# Mutating a nanobody against a carboxypeptidase regulatory-like domain

The target was a carboxypeptidase regulatory-like domain-containing protein from a Flavobacteriales bacterium. Its binding site was a patch of strands flanked by two loops.

Target sequence: MIGQPLKQNTMMKMRTGSVLTLLAAALLWGCTKEAGDGGKAEITGTVLRQDVNAGGSPLGAPYPFQEARVYIVYGDHATYDDDIRTGPDGKYSFRWLRKGDYTLYTYSECNCPGKTEALSAKVTVGDNKDVVTVPVFTALNY

Starting nanobody (VHH): DVQLQASGGGSVQAGGSLRLSCVASQNVFVNWLSGWYRQVPGSQRERVALITRTSIMYAGSVEGRFTISRDNAKNSIYLQMNNLKPEDSAVYYCRAENGEVYWGQGTQVTVSS

A model of the two together, with the target as the first chain:
Amino acid sequence: MIGQPLKQNTMMKMRTGSVLTLLAAALLWGCTKEAGDGGKAEITGTVLRQDVNAGGSPLGAPYPFQEARVYIVYGDHATYDDDIRTGPDGKYSFRWLRKGDYTLYTYSECNCPGKTEALSAKVTVGDNKDVVTVPVFTALNY
Amino acid sequence: DVQLQASGGGSVQAGGSLRLSCVASQNVFVNWLSGWYRQVPGSQRERVALITRTSIMYAGSVEGRFTISRDNAKNSIYLQMNNLKPEDSAVYYCRAENGEVYWGQGTQVTVSS
């Protein structure tokens, strides 16, 4: 009679629930550990400047490198995804990051072909709310 | 004004090896942000391996199987690819960056099951 769709709904509920569970599980397995925007994690660090003579020997102590340009690469992207300038204390911060792997780099002068070189570091964010500190970059100034 | 020339691609069975070479017109690989990248049709180019004066980094999918190296006397970097898998099939490019970015032409790598 009119209540007969309930038996089909019960069978559909069982089958629908099983299919939905399997699809949801598959989707969850495919969506983990993608570096990028959309988290609450932060990567922070410091850039120092070291004055050197022509032979590369230090002239005085290193000091904060204000307005150094720092680049970030999300995961294995071919090009940098964002960049920032350091503050008066030489510090920088990239915020709202997801867990995953990142590459940080900045440029230093060198006595080398092209007169500049990249200083780089790989960092891993293990939790979407971690604060990860990059090893200090010390850029030379000839 | 920097020119990069990649070579060494080819076809190989799964589990095989290939060695890619990239020669630069200037001695840039000593200290420039350099490396190997790959692209599957319809996807964005992705980093495979990175080399600087002091460091080497690999994509997780290739770590332990691929080795980047350089020979400064030949203005060259290399990618030794061991234990190749079908998912490693792509066009491979070398790249160098020092303010500006320079790309080599691609070399095709095809890995059969």
């Amino acid at each position: 009679m009119i209540g007969q769709p309930l038996k089909q709904n019960t069978m559909m509920k069982m089958r629908t629930g099983s299919v939905l569970t399997l699809l949801a599980a598959a989707l969850l397995w495919g969506c983990t550990k993608e570096a990028g925007d959309g988290g609450k994690a932060e990567i922070t660090g410091t850039v120092l400047r070291q004055d050197v003579n022509a032979g590369g020997s230090p002239l005085g102590a290193p000091y904060p490198f204000q307005e150094a340009r720092v680049y970030i690469v999300y995961g294995d992207h071919a090009t940098y995804d964002d960049d920032i300038r350091t503050g008066p204390d030489g510090k920088y911060s990239f915020r709202w990051l997801r867990k995953g792997d990142y590459t940080l780099y900045t440029y230093s002068e060198c006595n080398c072909p092209g007169k500049t070189e990249a200083l780089s570091a790989k960092v891993t964010v293990g939790d979407n709310k971690d604060v990860v500190t990059v090893p200090v970059f010390t850029a030379l100034n000839y | 004004d920097v020119q990069l020339q990649a070579s060494g691609g080819g076809s190989v069975q799964a589990g095989g090896s290939l060695r890619l070479s990239c020669v630069a017109s200037q001695n840039v690989f000593v200290n420039w942000l350099s490396g190997w990248y790959r692209q599957v049709p319809g996807s964005q180019r992705e980093r495979v391996a990175l080399i600087t004066r002091t460091s080497i980094m690999y994509a997780g999918s290739v770590e332990g199987r691929f080795t980047i190296s350089r020979d400064n006397a030949k203005n060259s970097i290399y990618l030794q690819m061991n234990n190749l898998k079908p998912e490693d099939s792509a066009v491979y490019y070398c790249r160098a960056e020092n303010g500006e970015v320079y790309w080599g032409q691609g070399t095709q790598v095809t890995v059969s099951s």

Numbering was sequential along each chain, not by an antibody scheme. The target's strands presented Thr103, Tyr105, Tyr107 and a stretch from Thr116 to Lys122, while its loops contributed Gly75 to Thr79 and Cys112 to Gly114. All structures and binding outcomes here were computed, not measured. Each candidate was made from, and compared with, the best design so far, called the reference.

## The tyrosine patch and its neighbors

Candidate 1 carried L33I/M57H/E97W. Binder Leu33 had rested against target Tyr105 and Ala118, Met57 had covered target Thr103 and Ser120 to Lys122, and Glu97 had hydrogen-bonded to target Tyr105 and Tyr107. As a result of these mutations, much predicted affinity was lost. No reliable pose emerged. Removing the carboxylate that paired with both tyrosines may have mattered, but it was not tested alone.

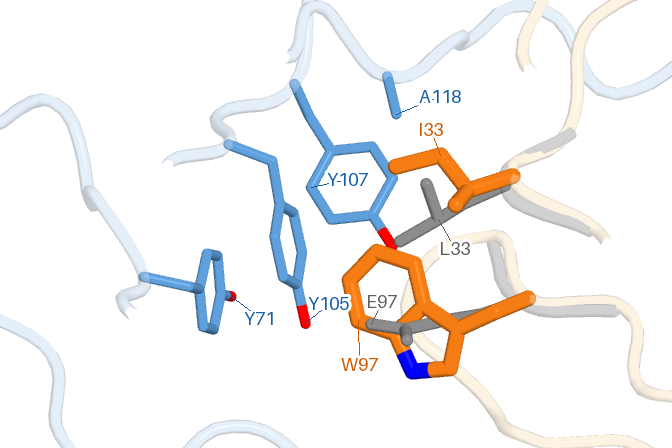
E97W and L33I, laid onto the earlier design's pose near target Tyr105, Tyr107 and Ala118, with old side chains gray, new ones orange and target residues blue. Only one of the repeated predictions is pictured each time, with dashes for its possible hydrogen bonds; the text goes by what most predictions agree on, which may be fewer bonds.

Candidate 2 carried W32F/R53K/Y58L. Binder Arg53 had formed a salt bridge with target Glu117, while Trp32 and Tyr58 had only grazed target Pro113 and Lys122, respectively. The modelled interaction suffered badly. The binder could not be placed with confidence, so the cause stayed unresolved, although keeping a positive charge at position 53 was evidently not enough.

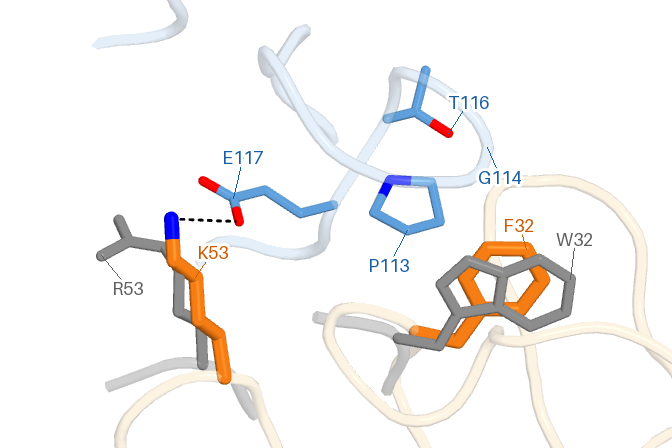
R53K and W32F near target Pro113, Gly114, Thr116 and Glu117.

Candidate 3 was R95N, at a CDR3 arginine that had brushed target Ala78 and Thr79. Taken on its own, it appeared to disfavor predicted binding strongly. The pose became uncertain. Such light contacts did not explain the loss; the arginine may have supported the binder's own structure.

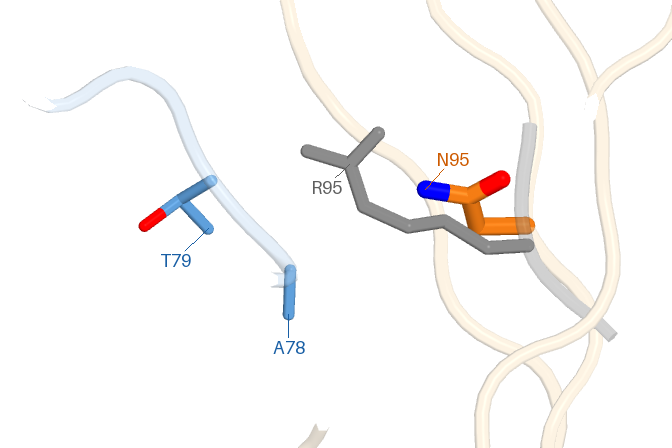
R95N beside target Ala78 and Thr79.

Candidate 4 carried N31A/E97L/G99D. Binder Asn31 had touched target Cys112 and hydrogen-bonded to the target backbone at Pro113 and Thr116. Glu97 had bonded to both target tyrosines, and the Gly99 backbone to target Tyr107. Against the reference, the computed outcome was strongly negative for binding. No dependable pose remained. Two hydrogen-bonding side chains and a flexible glycine went together, so none could be singled out.

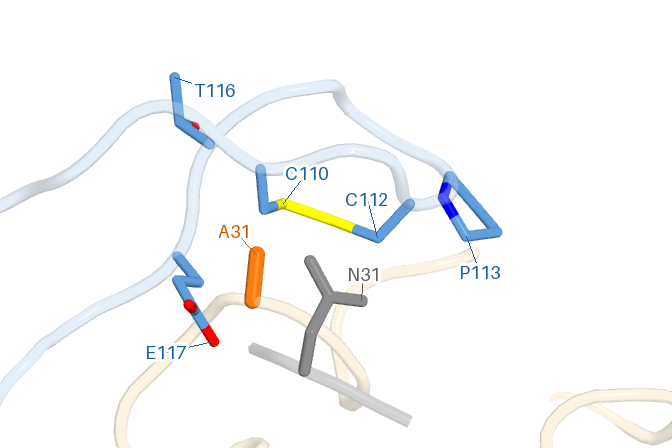
N31A near target Cys112, Pro113, Thr116 and Glu117.

## The Ser120 strand and the CDR1 rim

Candidate 5 was S55L, replacing a CDR2 serine that had hydrogen-bonded to target Ser120. As a result, predicted affinity was gained, and S55L was carried forward. Leu55 lay against target Ser120 and Ala121, and binder Glu97 added packing against target Tyr107. Nonpolar coverage of these small residues was probably worth more than a hydrogen bond that water could also supply.

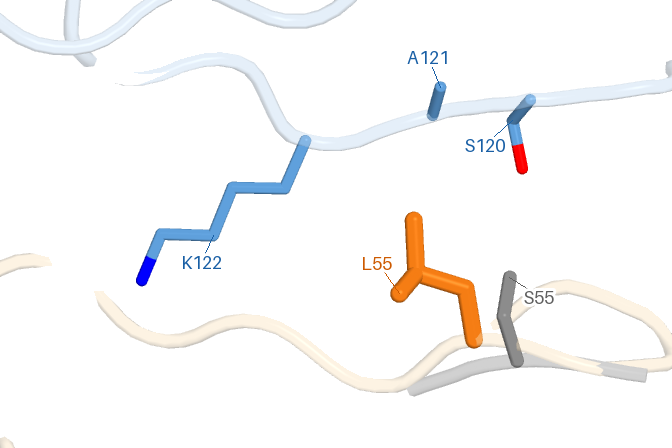
S55L beside target Ser120, Ala121 and Lys122.

Candidate 6 was V30E, at a CDR1 valine with no lasting target contact. The predicted interaction benefited, and V30E joined the reference. Glu30 made no lasting contact either, while binder Asn31 lost packing against target Glu117 and binder Arg47 lost its salt bridge to target Asp76. The contacts did not explain the gain.

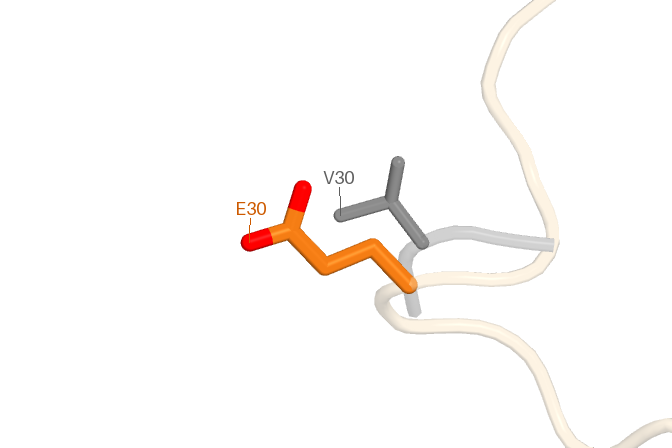
V30E, with no target residue close enough to be drawn.

## The Cys112 loop and adjoining strands

Candidate 7 carried N31F/L55V/N98T. In the reference, binder Asn31 had touched target Cys112 and hydrogen-bonded to target Glu117. Leu55 had covered target Ser120 and Ala121, and Asn98 had skimmed target Tyr107, Gly114 and Thr116. Taken together, the mutations appeared to disfavor predicted binding. Phe31 spread over target Cys112, Pro113 and Glu117, Val55 kept leucine's partners, and Thr98 bonded to the backbone of target Thr116. However, binder Arg47 and Glu97 lost hydrogen bonds, which may have outweighed the additions.

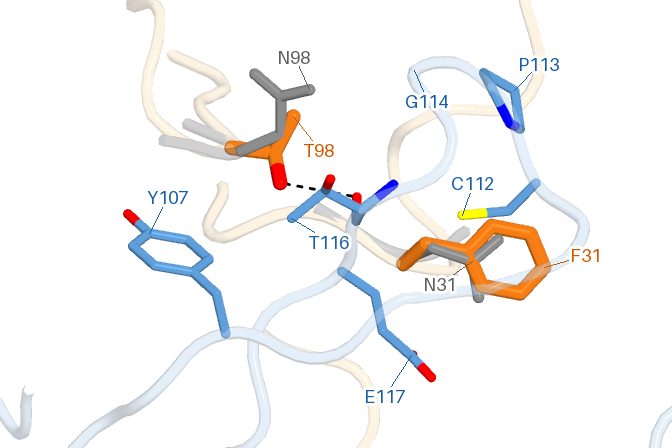
N31F and N98T near target Tyr107, Cys112, Pro113, Thr116 and Glu117.

Candidate 8 was N31G, removing the side chain that had met target Cys112 and Glu117. Against the reference, the computed outcome was negative for binding. Gly31 made only a backbone hydrogen bond with target Ala118, and binder Trp32 lost its hold on target Pro113. Glycine probably left this part of CDR1 underpacked and more mobile.

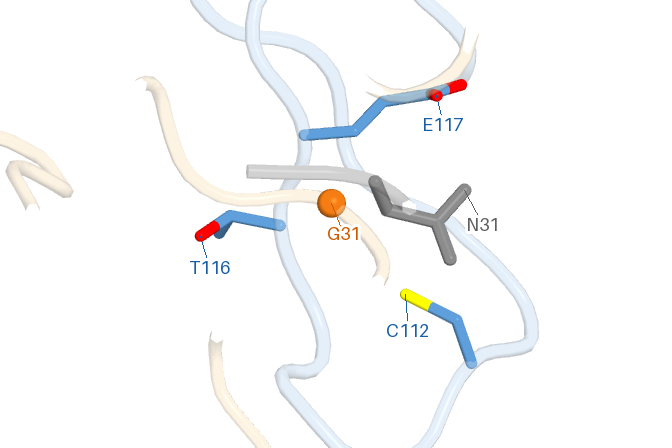
N31G near target Cys112, Thr116 and Glu117.

Candidate 9 carried N31F/T52G/A59H. Binder Asn31 had met target Cys112 and Glu117, Thr52 had hydrogen-bonded to target Ser120, and Ala59 had touched target Asp76. As a result of the three mutations, predicted affinity fell sharply. Phe31 covered target Cys112 and Pro113, and His59 bonded to target Asp76, but Gly52 held no contact. Binder Glu97 let go of target Tyr105, and binder Glu46 came close to target Asp76. Lost hydrogen bonds and repulsion between like charges were both plausible causes.

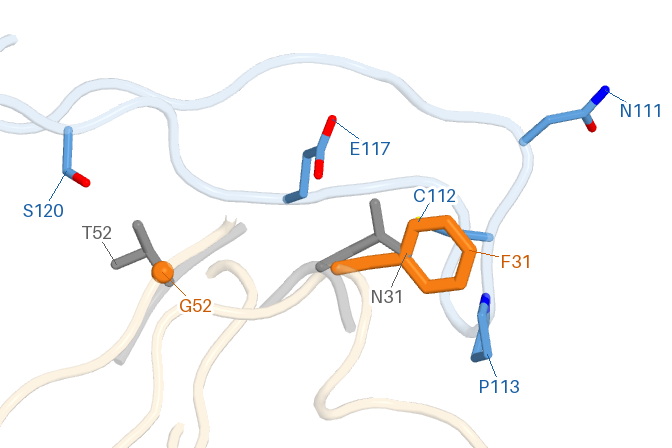
N31F and T52G near target Cys112, Pro113, Glu117 and Ser120.

Candidate 10 carried V28I/N31F/S34T. Binder Val28 had grazed target Pro113, Asn31 had met target Cys112 and Glu117, and Ser34 had made no persistent contact. The modelled interaction benefited, and all three mutations entered the reference. Phe31 packed against target Cys112, Pro113 and Glu117, with a backbone hydrogen bond to target Ala118. Ile28 and Thr34 added no contacts, but binder Asn98 gained packing and a hydrogen bond at target Thr116. CDR1 may have settled into a better fit, though this comparison could credit no single mutation.

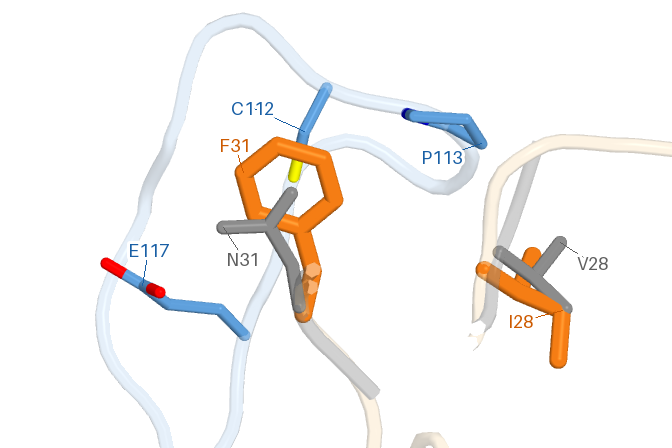
N31F and V28I near target Cys112, Pro113 and Glu117.

## CDR2 and CDR1 across the strand face

Candidate 11 was L55F, at the leucine covering target Ser120 and Ala121. Taken on its own, it appeared to disfavor predicted binding strongly. Phe55 kept both partners and reached target Lys122, but binder Leu33, Met57 and Asn98 lost contacts with target Ala118, Thr103 and Thr116, respectively. The bulky ring probably shifted the binder, gaining local contact at the expense of the wider interface.

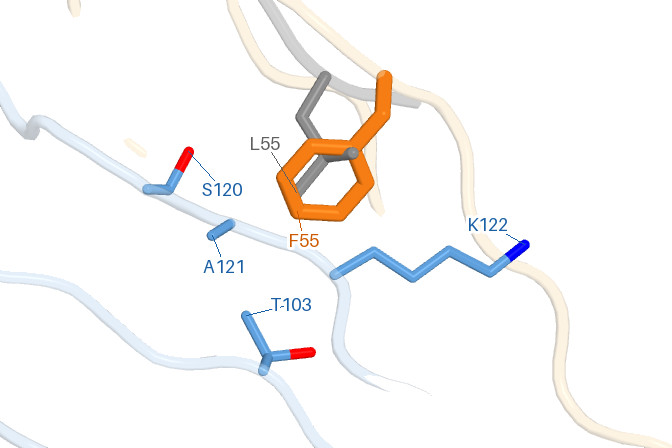
L55F near target Thr103, Ser120, Ala121 and Lys122.

Candidate 12 was F31L, replacing the ring that had spanned target Cys112, Pro113 and Glu117. Compared with the reference, the computed outcome was negative for binding. Leu31 no longer reached target Pro113. Binder Leu33 also left target Ala118, and binder Asn98 exchanged its packing and hydrogen bond at target Thr116 for a backbone bond. Leucine seemed to offer neither phenylalanine's reach nor asparagine's polar bond.

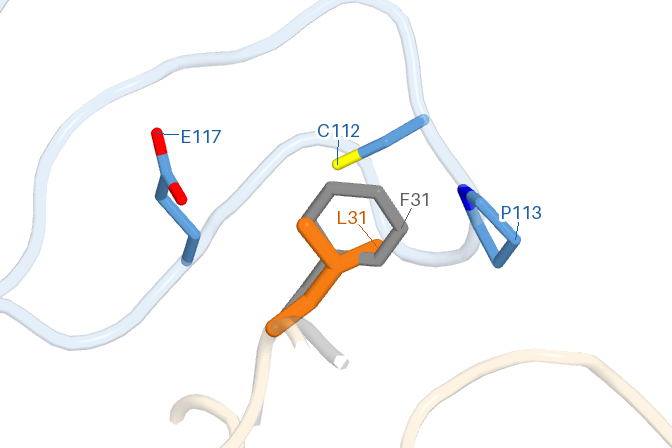
F31L beside target Cys112, Pro113 and Glu117.

Candidate 13 carried I28D/L33F/G99Q. Binder Ile28 had brushed target Pro113, Leu33 had sat against target Tyr105 and Ala118, and the Gly99 backbone had bonded to target Tyr107. As a result of these mutations, predicted affinity was lost. Asp28 engaged target Pro113 and Gly114, Phe33 traded target Ala118 for Thr103, and Gln99 added packing against target Tyr107. Binder Phe31 and Trp32 both lost target Pro113, suggesting that CDR1 had been displaced.

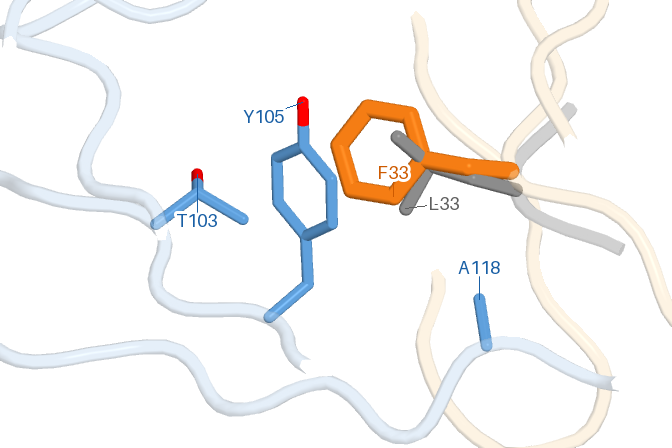
L33F near target Thr103, Tyr105 and Ala118.

Candidate 14 was L55E, at the leucine lying over target Ser120 and Ala121. The predicted interaction suffered. Glu55 only skimmed those residues and formed no salt bridge with nearby target Lys122. The carboxylate probably preferred water to this surface.

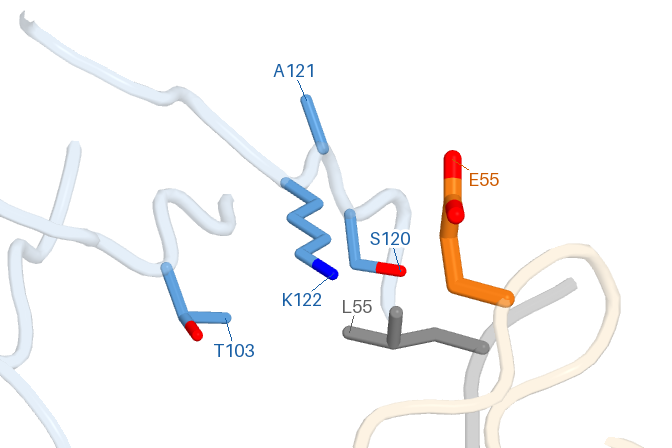
L55E near target Thr103, Ser120, Ala121 and Lys122.

## CDR1 at Pro113

Candidate 15 was F31N, restoring the original residue where the ring had covered target Cys112, Pro113 and Glu117. Taken on its own, it appeared roughly neutral for predicted binding, and the reference kept Phe31. Asn31 gave up target Pro113 but hydrogen-bonded to target Glu117, apparently an even trade. This suggested that the gain in candidate 10 owed something to V28I, S34T or both.

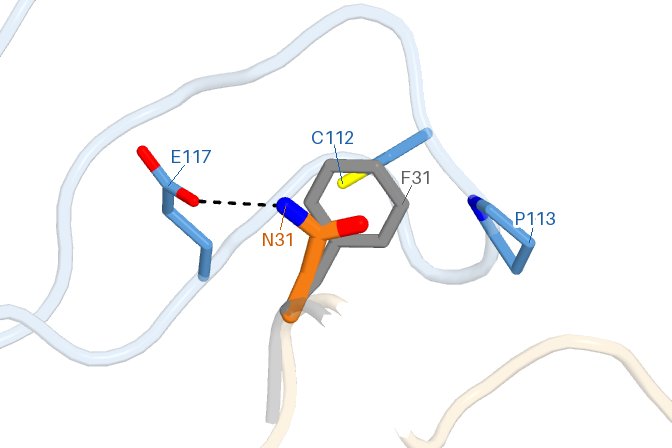
F31N beside target Cys112, Pro113 and Glu117.

Candidate 16 was W32L. Binder Trp32 had packed against target Pro113 and hydrogen-bonded to its backbone. Against the reference, the computed outcome was strongly negative for binding. Leu32 merely grazed target Thr116 and Ala118, where binder Asn98 and Leu33, respectively, also lost contacts. The indole likely anchored CDR1 with a broad surface and a hydrogen-bond donor, both of which leucine's side chain lacks.

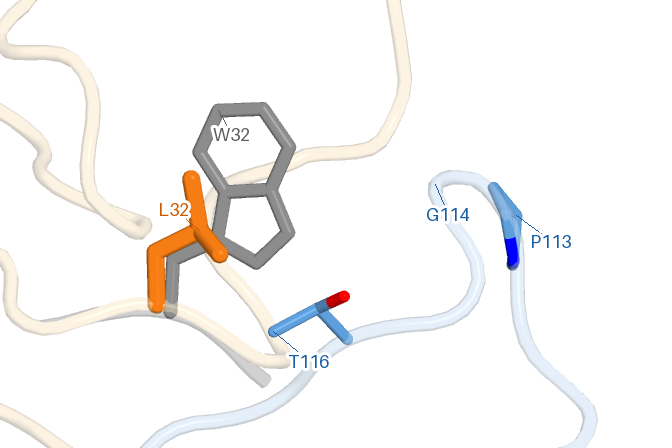
W32L near target Pro113, Gly114 and Thr116.

## The whole interface

The best design was candidate 10, carrying V28I/V30E/N31F/S34T/S55L relative to the start. Its predicted binding was far better than the starting nanobody's, and its interface was modelled with confidence.

Final sequence: DVQLQASGGGSVQAGGSLRLSCVASQNIFEFWLTGWYRQVPGSQRERVALITRTLIMYAGSVEGRFTISRDNAKNSIYLQMNNLKPEDSAVYYCRAENGEVYWGQGTQVTVSS

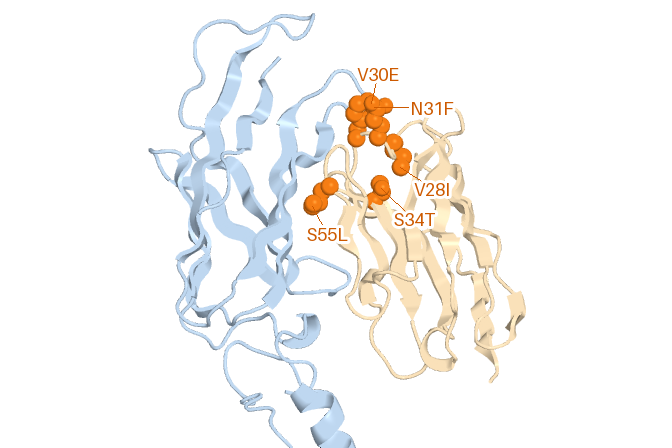
The final complex, with the target pale blue, the binder pale orange and side chains that differ from the start as orange spheres.

The predictions favored tryptophan at binder position 32 against target Pro113, and a medium-sized nonpolar leucine at 55 over target Ser120 and Ala121. Position 31 did best when it packed against target Cys112 and added either phenylalanine's reach or asparagine's hydrogen bond. Binder Glu30 and the Ile28/Thr34 pair belonged to the favored design despite little direct contact.

The modelled interface also rested on binder Leu33, Glu97 and Gly99 at the target tyrosines, Asn98 at target Thr116, Arg53 at target Glu117, Thr52 and Met57 on the target strands, and Tyr37 and Arg47 at the target's Asp76 loop. These were mutated only in combination or not at all, so their individual needs remained uncertain. The predictions disfavored glycine or leucine at binder position 31, leucine at 32, an aromatic or acidic side chain at 55, and asparagine in place of Arg95.